# Side-chain changes in a minibinder against a bacteriocin immunity protein

A lysine projects from one helix of the target, a bacteriocin immunity protein from Intestinibaculum porci, amid leucine, alanine and serine side chains. The starting design, a 64-residue minibinder with three helices, met it with two acidic residues and a tryptophan.

Target sequence: MNRKKSVFSFLNQVLDDQSLNPQEYTVIKKCADEIEQGTDINRALLTLKATLSALSVKQELSPSGLSCLSEISRREPSTSVSSMWNFMMKKKKD

Starting binder: SLEEAREWMAILGLNGEQALPFFQKLIDSHEKRLKTSGGKIADALRIVIADYKSMYRDVERIMN

The two are predicted to dock like this:
């Protein structure tokens, strides 16, 4: 399964979750639609990550909204040097 | 990363002076929720907090 189909399937699975609030649904649905329409996946996910995070400042994310955000953060295609460094520092503490 | 933080500011319509307070709010609110969370929710919170802290440090290096 290619990356586009995998990401699209994930987002639709999240959208089927009834615990999303309307604001979460709107931003996740927009991301899924953009990917379906051919928007660059990295750009669409970056936008979703930023907008879900901004929403989380205003209100506590639902369990499904938080799960979506955490999975995007884990899958981030540009694993920044800072993000990788943080993972490596945690692992080396053992 | 720095580029990711800059793109977030552009997407959110925030300026550089708002960046550190914004990421600090993200860190603080999610760490507070983590104190009362367990299981899959706590695992998800740890992932997003680590990412926010990384971006905070990147922005902090530019600002001062």
């Amino acid at each position: 399964m290619n990356r586009k189909k995998s990401v699209f399937s994930f987002l639709n699975q999240v959208l089927d979750d009834q615990s999303l609030n309307p604001q979460e649904y709107t931003v996740i649905k927009k991301c899924a639609d953009e990917i379906e329409q051919g928007t660059d996946i990295n750009r669409a996910l970056l936008t979703l990550k930023a907008t879900l995070s901004a929403l989380s400042v205003k209100q506590e994310l639902s369990p499904s909204g938080l799960s979506c955000l955490s999975e995007i953060s884990r899958r981030e295609p540009s694993t920044s040097v800072s993000s990788m460094w943080n993972f490596m520092m945690k692992k080396k503490k053992d | 990363s720095l580029e990711e933080a800059r793109e977030w500011m552009a997407i959110l319509g925030l300026n550089g002076e708002q960046a550190l307070p914004f990421f600090q709010k993200l860190i603080d609110s999610h760490e507070k929720r983590l104190k009362t969370s367990g299981g899959k929710i706590a695992d998800a919170l740890r992932i997003v907090i680590a990412d926010y802290k990384s971006m905070y440090r990147d922005v902090e290096r530019i600002m001062n």

All structures were computed, and every effect on binding was estimated from these models rather than measured. Each variant was built on the best design so far, the current lead, and compared with it. Substitutions always refer to the binder.

## A44Q, V48L, A50I and Y52F

In the third helix, Ala44 touched target Leu66, Val48 lay against target Leu69 and Ser70, and Tyr52 hydrogen-bonded to target Ser53. Ala50 had no steady partner. The four substitutions together were predicted to strengthen binding and were carried forward.

Gln44 reached target Ser67 and Ser70, hydrogen-bonding to the former. Leu48 kept the valine's partners, Phe52 still met target Ser53 without the hydrogen bond, and Ile50 made no steady contact. Glutamine plausibly suited the serine-lined surface, although no substitution was isolated.

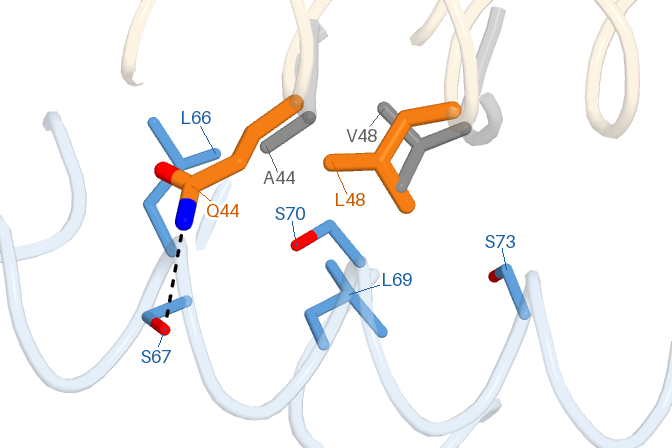
V48L and A44Q beside target Leu66, Ser67, Leu69 and Ser70, with old side chains gray, new ones orange and target residues blue. In every panel, a dashed line is a polar contact in that particular model; the discussion ignores those that don't recur across predictions.

## W8F and H30W

Binder Trp8 covered target Leu46, Lys49, Ala50 and Ser53, whereas His30 only grazed target Ser56 and Leu66. Predicted binding strengthened, making this variant the current lead.

Phe8 retained all those partners but Ser53, and Trp30 packed against target Leu69. The larger ring at position 30 may have covered exposed hydrophobic surface, but the two contributions could not be separated.

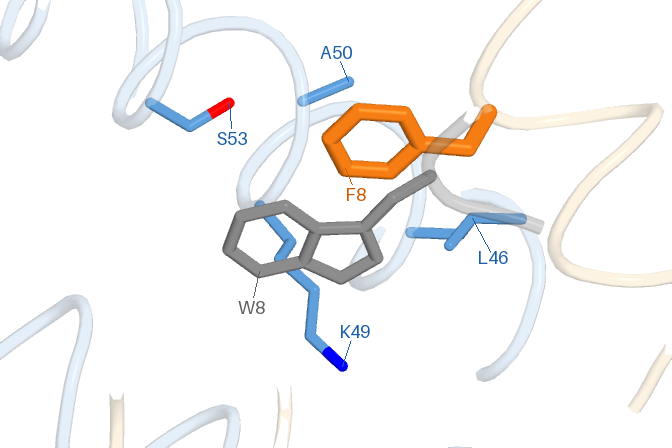
W8F beside target Leu46, Lys49, Ala50 and Ser53.

## I11W and R33K

Binder Ile11 rested on target Leu46, Thr47 and Ala50, and Arg33 formed a salt bridge with target Glu60. This pair was predicted to weaken binding greatly.

Lys33 preserved the bridge, but the binder shifted, placing Trp11 against target Asp40, Arg43 and Met84. Binder Phe8 left target Leu46 and Lys49. The indole was probably too bulky for the isoleucine's place.

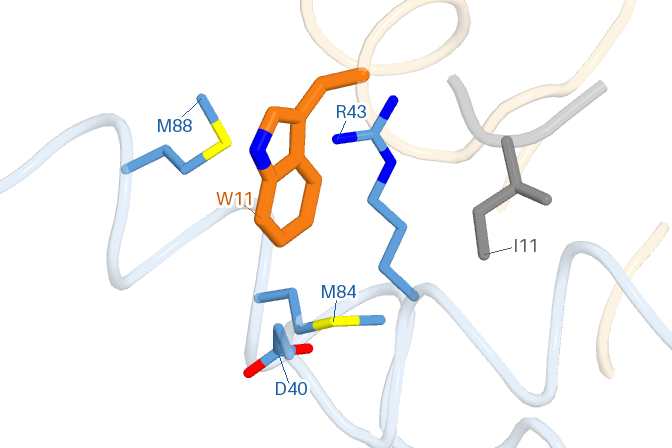
I11W with target Asp40, Arg43, Met84 and Met88, the old binder overlaid on the new pose.

## E4Y, L26Y, R46H and R57Q

Binder Leu26 contacted target Ser53, Ser56 and Val57, and Arg46 lay on target Phe87. Glu4 brushed target Leu46, Pro77 and Ser78, while Arg57 had no regular partner. Modelled binding was much weaker.

Tyr4 hydrogen-bonded to target Lys49, Tyr26 did so to the backbone of target Ser53, and His46 stayed on Phe87. However, binder Phe22 lost target Ser53 and Val57, perhaps crowded by Tyr26.

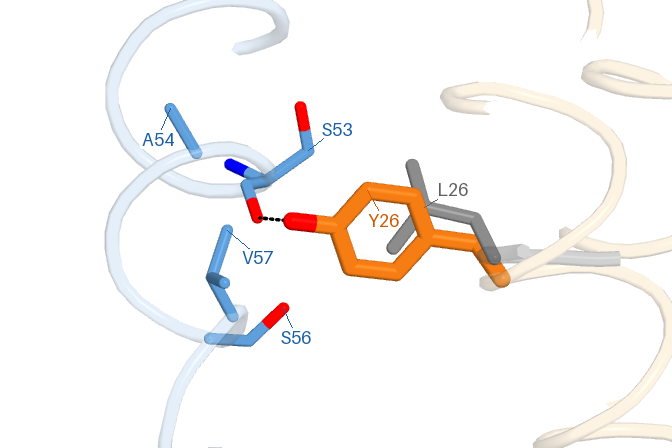
L26Y beside target Ser53, Ala54, Ser56 and Val57.

## I11T and D43E

Binder Ile11 spanned target Leu46, Thr47 and Ala50, and Asp43 paired with target Lys91. The substitutions were predicted to weaken binding.

Thr11 no longer reached Leu46, and Glu43 lost the salt bridge despite keeping its charge. Third-helix contacts with target Met84 and Phe87 also lapsed. Reduced hydrophobic coverage or a misplaced carboxylate could have been responsible.

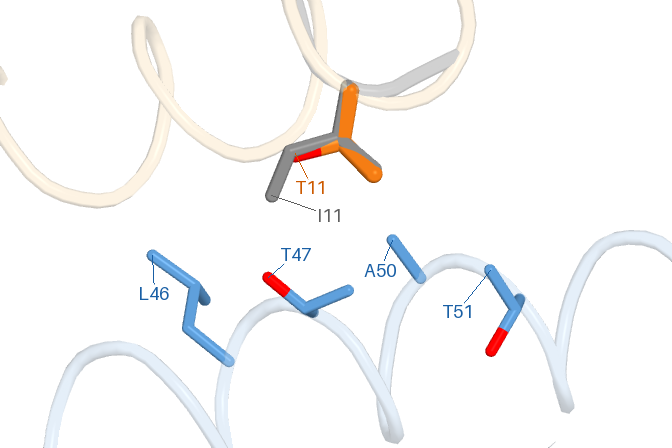
I11T beside target Leu46, Thr47, Ala50 and Thr51.

## S1I, L2F, K25P and M55L

Binder Lys25 leaned on target Val57. Ser1 skimmed target Ser78 and Thr79, Met55 skimmed target Lys49 and Ser78, and Leu2 had no steady contact. A large weakening of binding was predicted.

Leu55 settled against target Ser78, but Pro25 lost Val57, and the bridge to target Lys91 disappeared. Proline cannot donate a backbone hydrogen bond and may have disturbed the second helix.

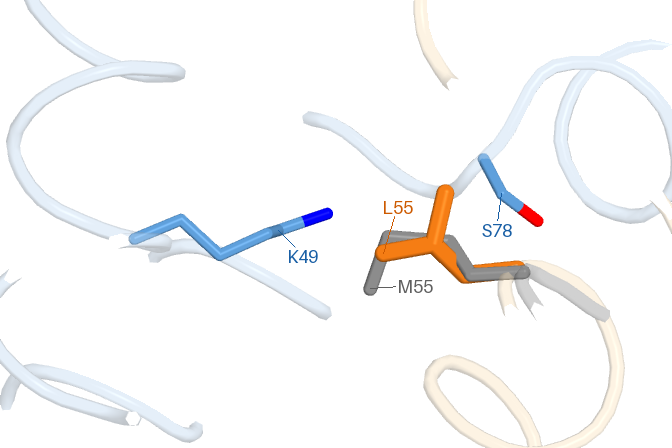
M55L beside target Lys49 and Ser78.

## F8M and L12F

Binder Phe8 sat over target Leu46, Lys49 and Ala50, and Leu12 also touched Ala50. In the prediction, binding weakened sharply.

Met8 gave up Lys49, while Phe12 additionally reached target Ala54. The bridges to target Glu60 and Lys91 were lost. Flexible methionine may have covered the lysine's aliphatic stem less well than a ring, or Phe12 may have been too large.

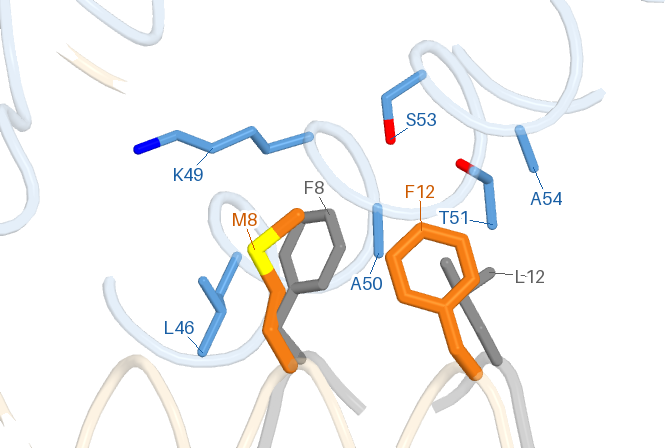
F8M and L12F beside target Leu46, Lys49, Ala50 and Ala54.

## L48S and D51F

Binder Leu48 lay against target Leu69 and Ser70. Asp51 formed a salt bridge with target Lys49 and hydrogen bonds with target Ser73 and Ser78. Replacing both was predicted to weaken binding severely.

Ser48 and Phe51 made only glancing contacts. The variant had removed both hydrophobic packing and a polar network that a phenyl ring cannot sustain, and either loss might have sufficed.

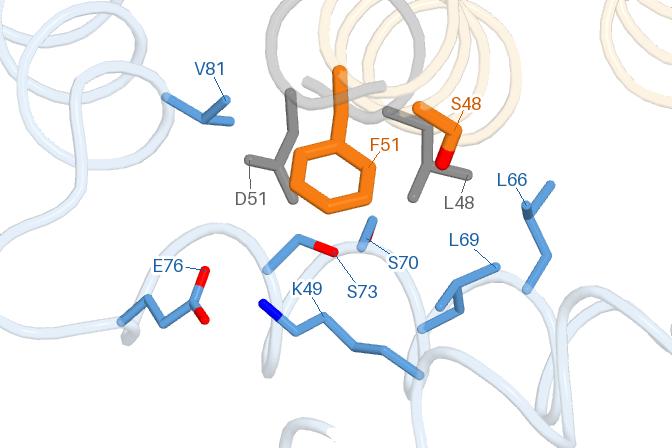
D51F and L48S among target Lys49, Leu66, Leu69, Ser70 and Ser73.

## K40E and L48F

Binder Lys40 lay at the fringe, near target Ser67, while Leu48 contacted target Leu69 and Ser70. Computed binding became far weaker.

Glu40 had no steady partner, and Phe48 exchanged Ser70 for target Ser73. The pose moved, separating binder Trp30 from target Leu69. The rigid ring may have fitted poorly, although the charge reversal could also have mattered.

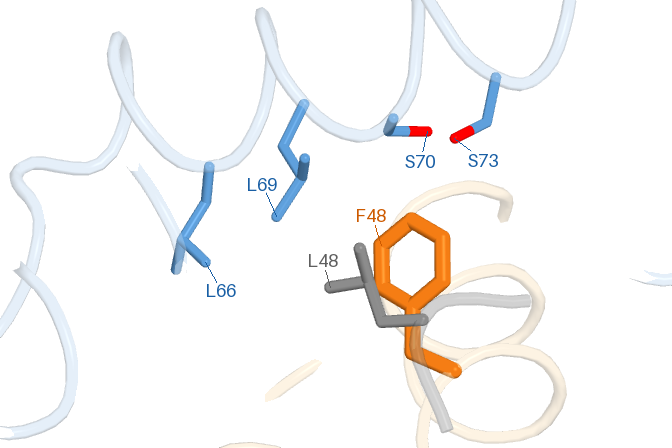
L48F beside target Leu66, Leu69, Ser70 and Ser73.

## F22Y, R46V, L48F and S54D

Binder Phe22 covered target Ser53, Ala54 and Val57, and Ser54 hydrogen-bonded to target Thr79. Arg46 touched target Phe87, and Leu48 touched target Leu69 and Ser70. The combination was predicted to weaken binding substantially.

Val46 kept its partner and Phe48 added target Leu66, but Tyr22 largely withdrew and Asp54 lost the hydrogen bonds. The bond from binder Gln44 to target Ser67 also vanished. These scattered losses suggested a poorer fit without identifying one cause.

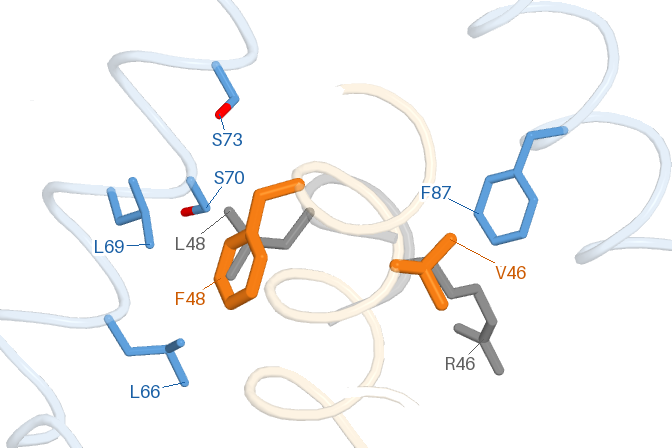
L48F and R46V with target Leu66, Leu69, Ser70 and Phe87.

## I11W and L45E

Binder Ile11 met target Leu46, Thr47 and Ala50, and Leu45 met target Leu66. Here the models predicted much weaker binding.

The binder shifted, leaving Trp11 just grazing target Thr51 and Glu45 without a steady contact. Both variants containing Trp11 had thus moved, consistent with excess bulk. A carboxylate was also an unlikely partner for Leu66.

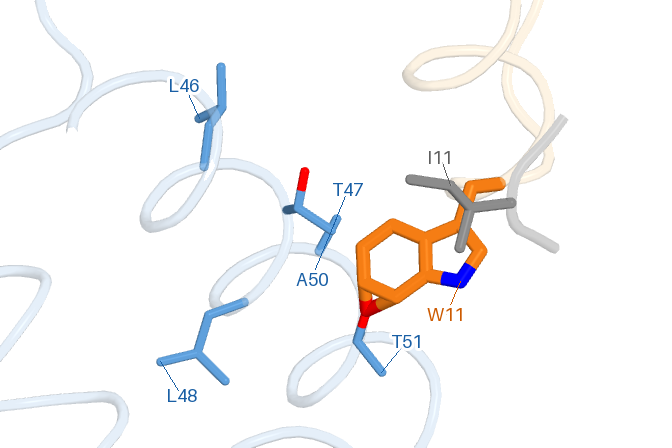
I11W beside target Leu46, Thr47, Ala50 and Thr51.

## F8W, R46L, M55Q and R57Y

Binder Phe8 contacted target Leu46, Lys49 and Ala50, and Arg46 contacted target Phe87. Met55 lightly touched target Lys49 and Ser78, and Arg57 had no steady partner. Predicted binding weakened markedly.

Trp8 regained target Ser53 and Gln55 hydrogen-bonded to target Ser78. Leu46, however, lost Phe87, and binder contacts with target Met84 and Lys91 disappeared. Loosening along this edge probably outweighed the additions.

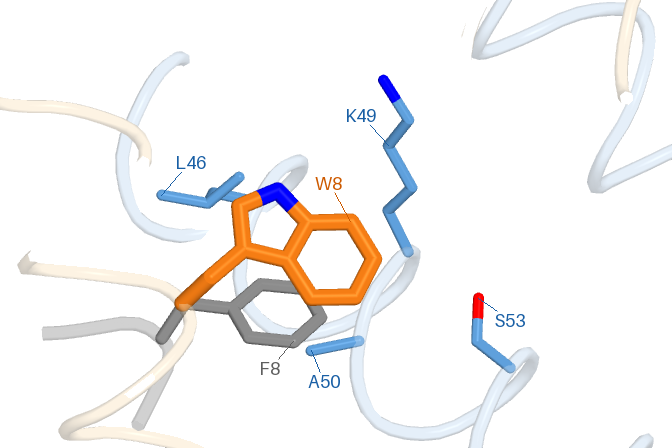
F8W beside target Leu46, Lys49, Ala50 and Ser53.

## L12V and I47L

Binder Leu12 touched target Ala50, while Ile47 nestled among target Ser73, Arg74, Met84 and Phe87. These conservative substitutions were predicted to weaken binding greatly.

Val12 retained Ala50. Leu47 contacted target Ser70 and Arg74 but abandoned Ser73, Met84 and Phe87. Leucine branches one carbon farther out than isoleucine, so shape may have mattered here in addition to hydrophobicity.

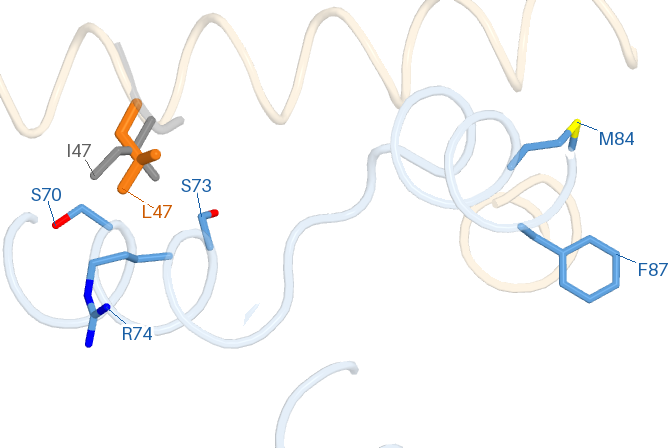
I47L among target Ser70, Ser73, Arg74, Met84 and Phe87.

## L12Q and R46Y

Binder Leu12 rested on target Ala50, and Arg46 on target Phe87. Binding was expected to be far weaker after their replacement.

Gln12 hydrogen-bonded to target Ser53 and the backbone of Ala50, while Tyr46 moved to target Met88. The new bonds may not have repaid the cost of desolvating an amide, and arginine's contact with the aromatic ring was gone.

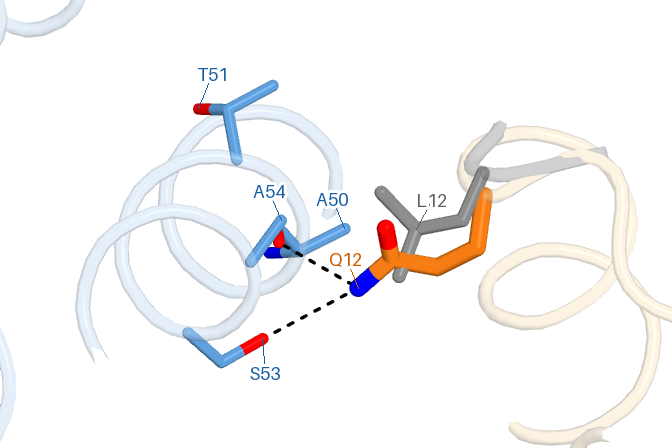
L12Q beside target Ala50, Thr51, Ser53 and Ala54.

## L12V, F22T, F52G and M55N

Binder Phe22 covered target Ser53, Ala54 and Val57, and Phe52 covered target Lys49 and Ser53. Leu12 touched target Ala50, and Met55 brushed target Lys49 and Ser78. The prediction was a pronounced weakening of binding.

Val12 kept Ala50 and Asn55 remained peripheral, but Thr22 and Gly52 made no steady contacts, and the pose shifted. Removing both rings probably stripped away packing that had seated the binder.

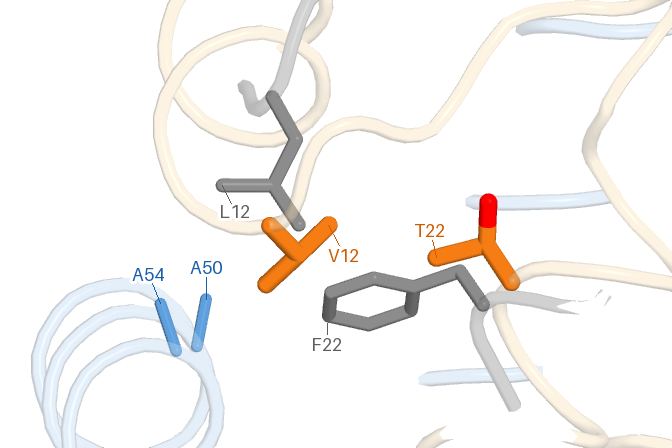
L12V and F22T with target Ala50 and Ala54, the old binder overlaid on the new pose.

## I47Q and R57H

Binder Ile47 contacted target Ser73, Arg74, Met84 and Phe87, whereas Arg57 had no regular partner. This variant was predicted to bind much more weakly.

His57 likewise made no steady contact. Gln47 hydrogen-bonded to target Ser70 but, like leucine before it, lost Met84 and Phe87. The repeated pattern suggested that position 47 needed to reach these hydrophobic residues.

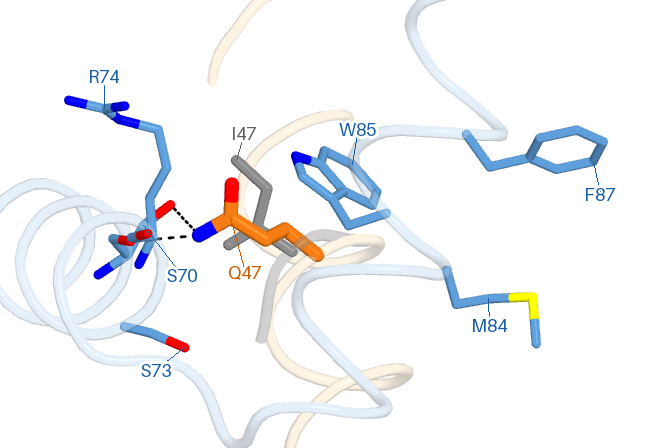
I47Q among target Ser70, Ser73, Arg74, Met84 and Phe87.

## L2S and R33E

Binder Leu2 had no steady target contact, and Arg33 formed a salt bridge with target Glu60. The two substitutions were predicted to strengthen binding and were retained.

Ser2 remained without a partner, and Glu33 lost the bridge, only grazing target Leu66. Elsewhere, binder Trp30 hydrogen-bonded to target Ser56, the Gln44 backbone bonded to target Ser70, and Leu48 reached target Leu66. The helices may have settled more closely, but similar contacts had appeared in variants with weaker predicted binding, so they did not fully explain the gain.

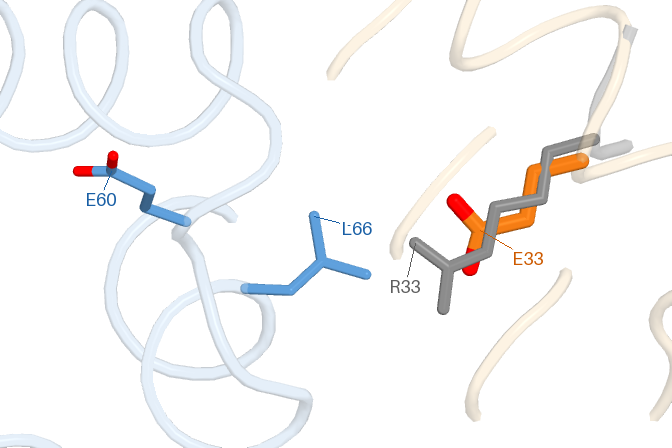
R33E beside target Glu60 and Leu66.

## The resulting design and the demands of the site

The best design combined A44Q, V48L, A50I, Y52F, W8F, H30W, L2S and R33E. It was predicted to bind far more strongly than the starting design, with a confidently modelled interface.

Final binder: SSEEAREFMAILGLNGEQALPFFQKLIDSWEKELKTSGGKIADQLRILIIDFKSMYRDVERIMN

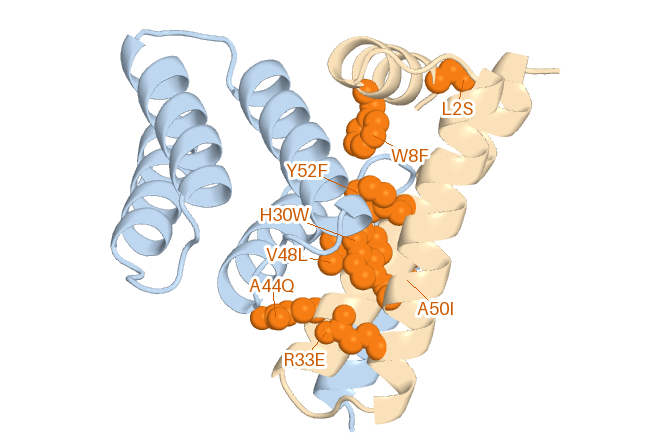
The final complex, with the target pale blue, the binder pale orange and side chains that differ from the start as orange spheres.

Because substitutions always came in groups, the preferences at single positions remained inferences. Along the target helix running from Leu46 to Val57, the predictions favored hydrophobic side chains of matched size: binder Phe8, Ile11, Leu12, Phe22, Leu26 and Phe52. Around target Leu66 and Leu69, they favored Trp30, Leu45 and Leu48. Isoleucine was preferred at position 47, where it reached target Met84 and Phe87, with binder Arg46 also lying on that ring.

The favored polar contacts were binder Asp51 with target Lys49, Ser73 and Ser78, binder Asp43 with target Lys91, and binder Gln44 with target Ser67 and Ser70. A salt bridge to target Glu60 appeared dispensable.

The predictions argued against tryptophan at binder position 11, phenylalanine at 48, proline in the second helix and loss of the rings at 22 and 52. They also disfavored polar replacements at 11, 12, 45, 47 and 48, even where these added hydrogen bonds.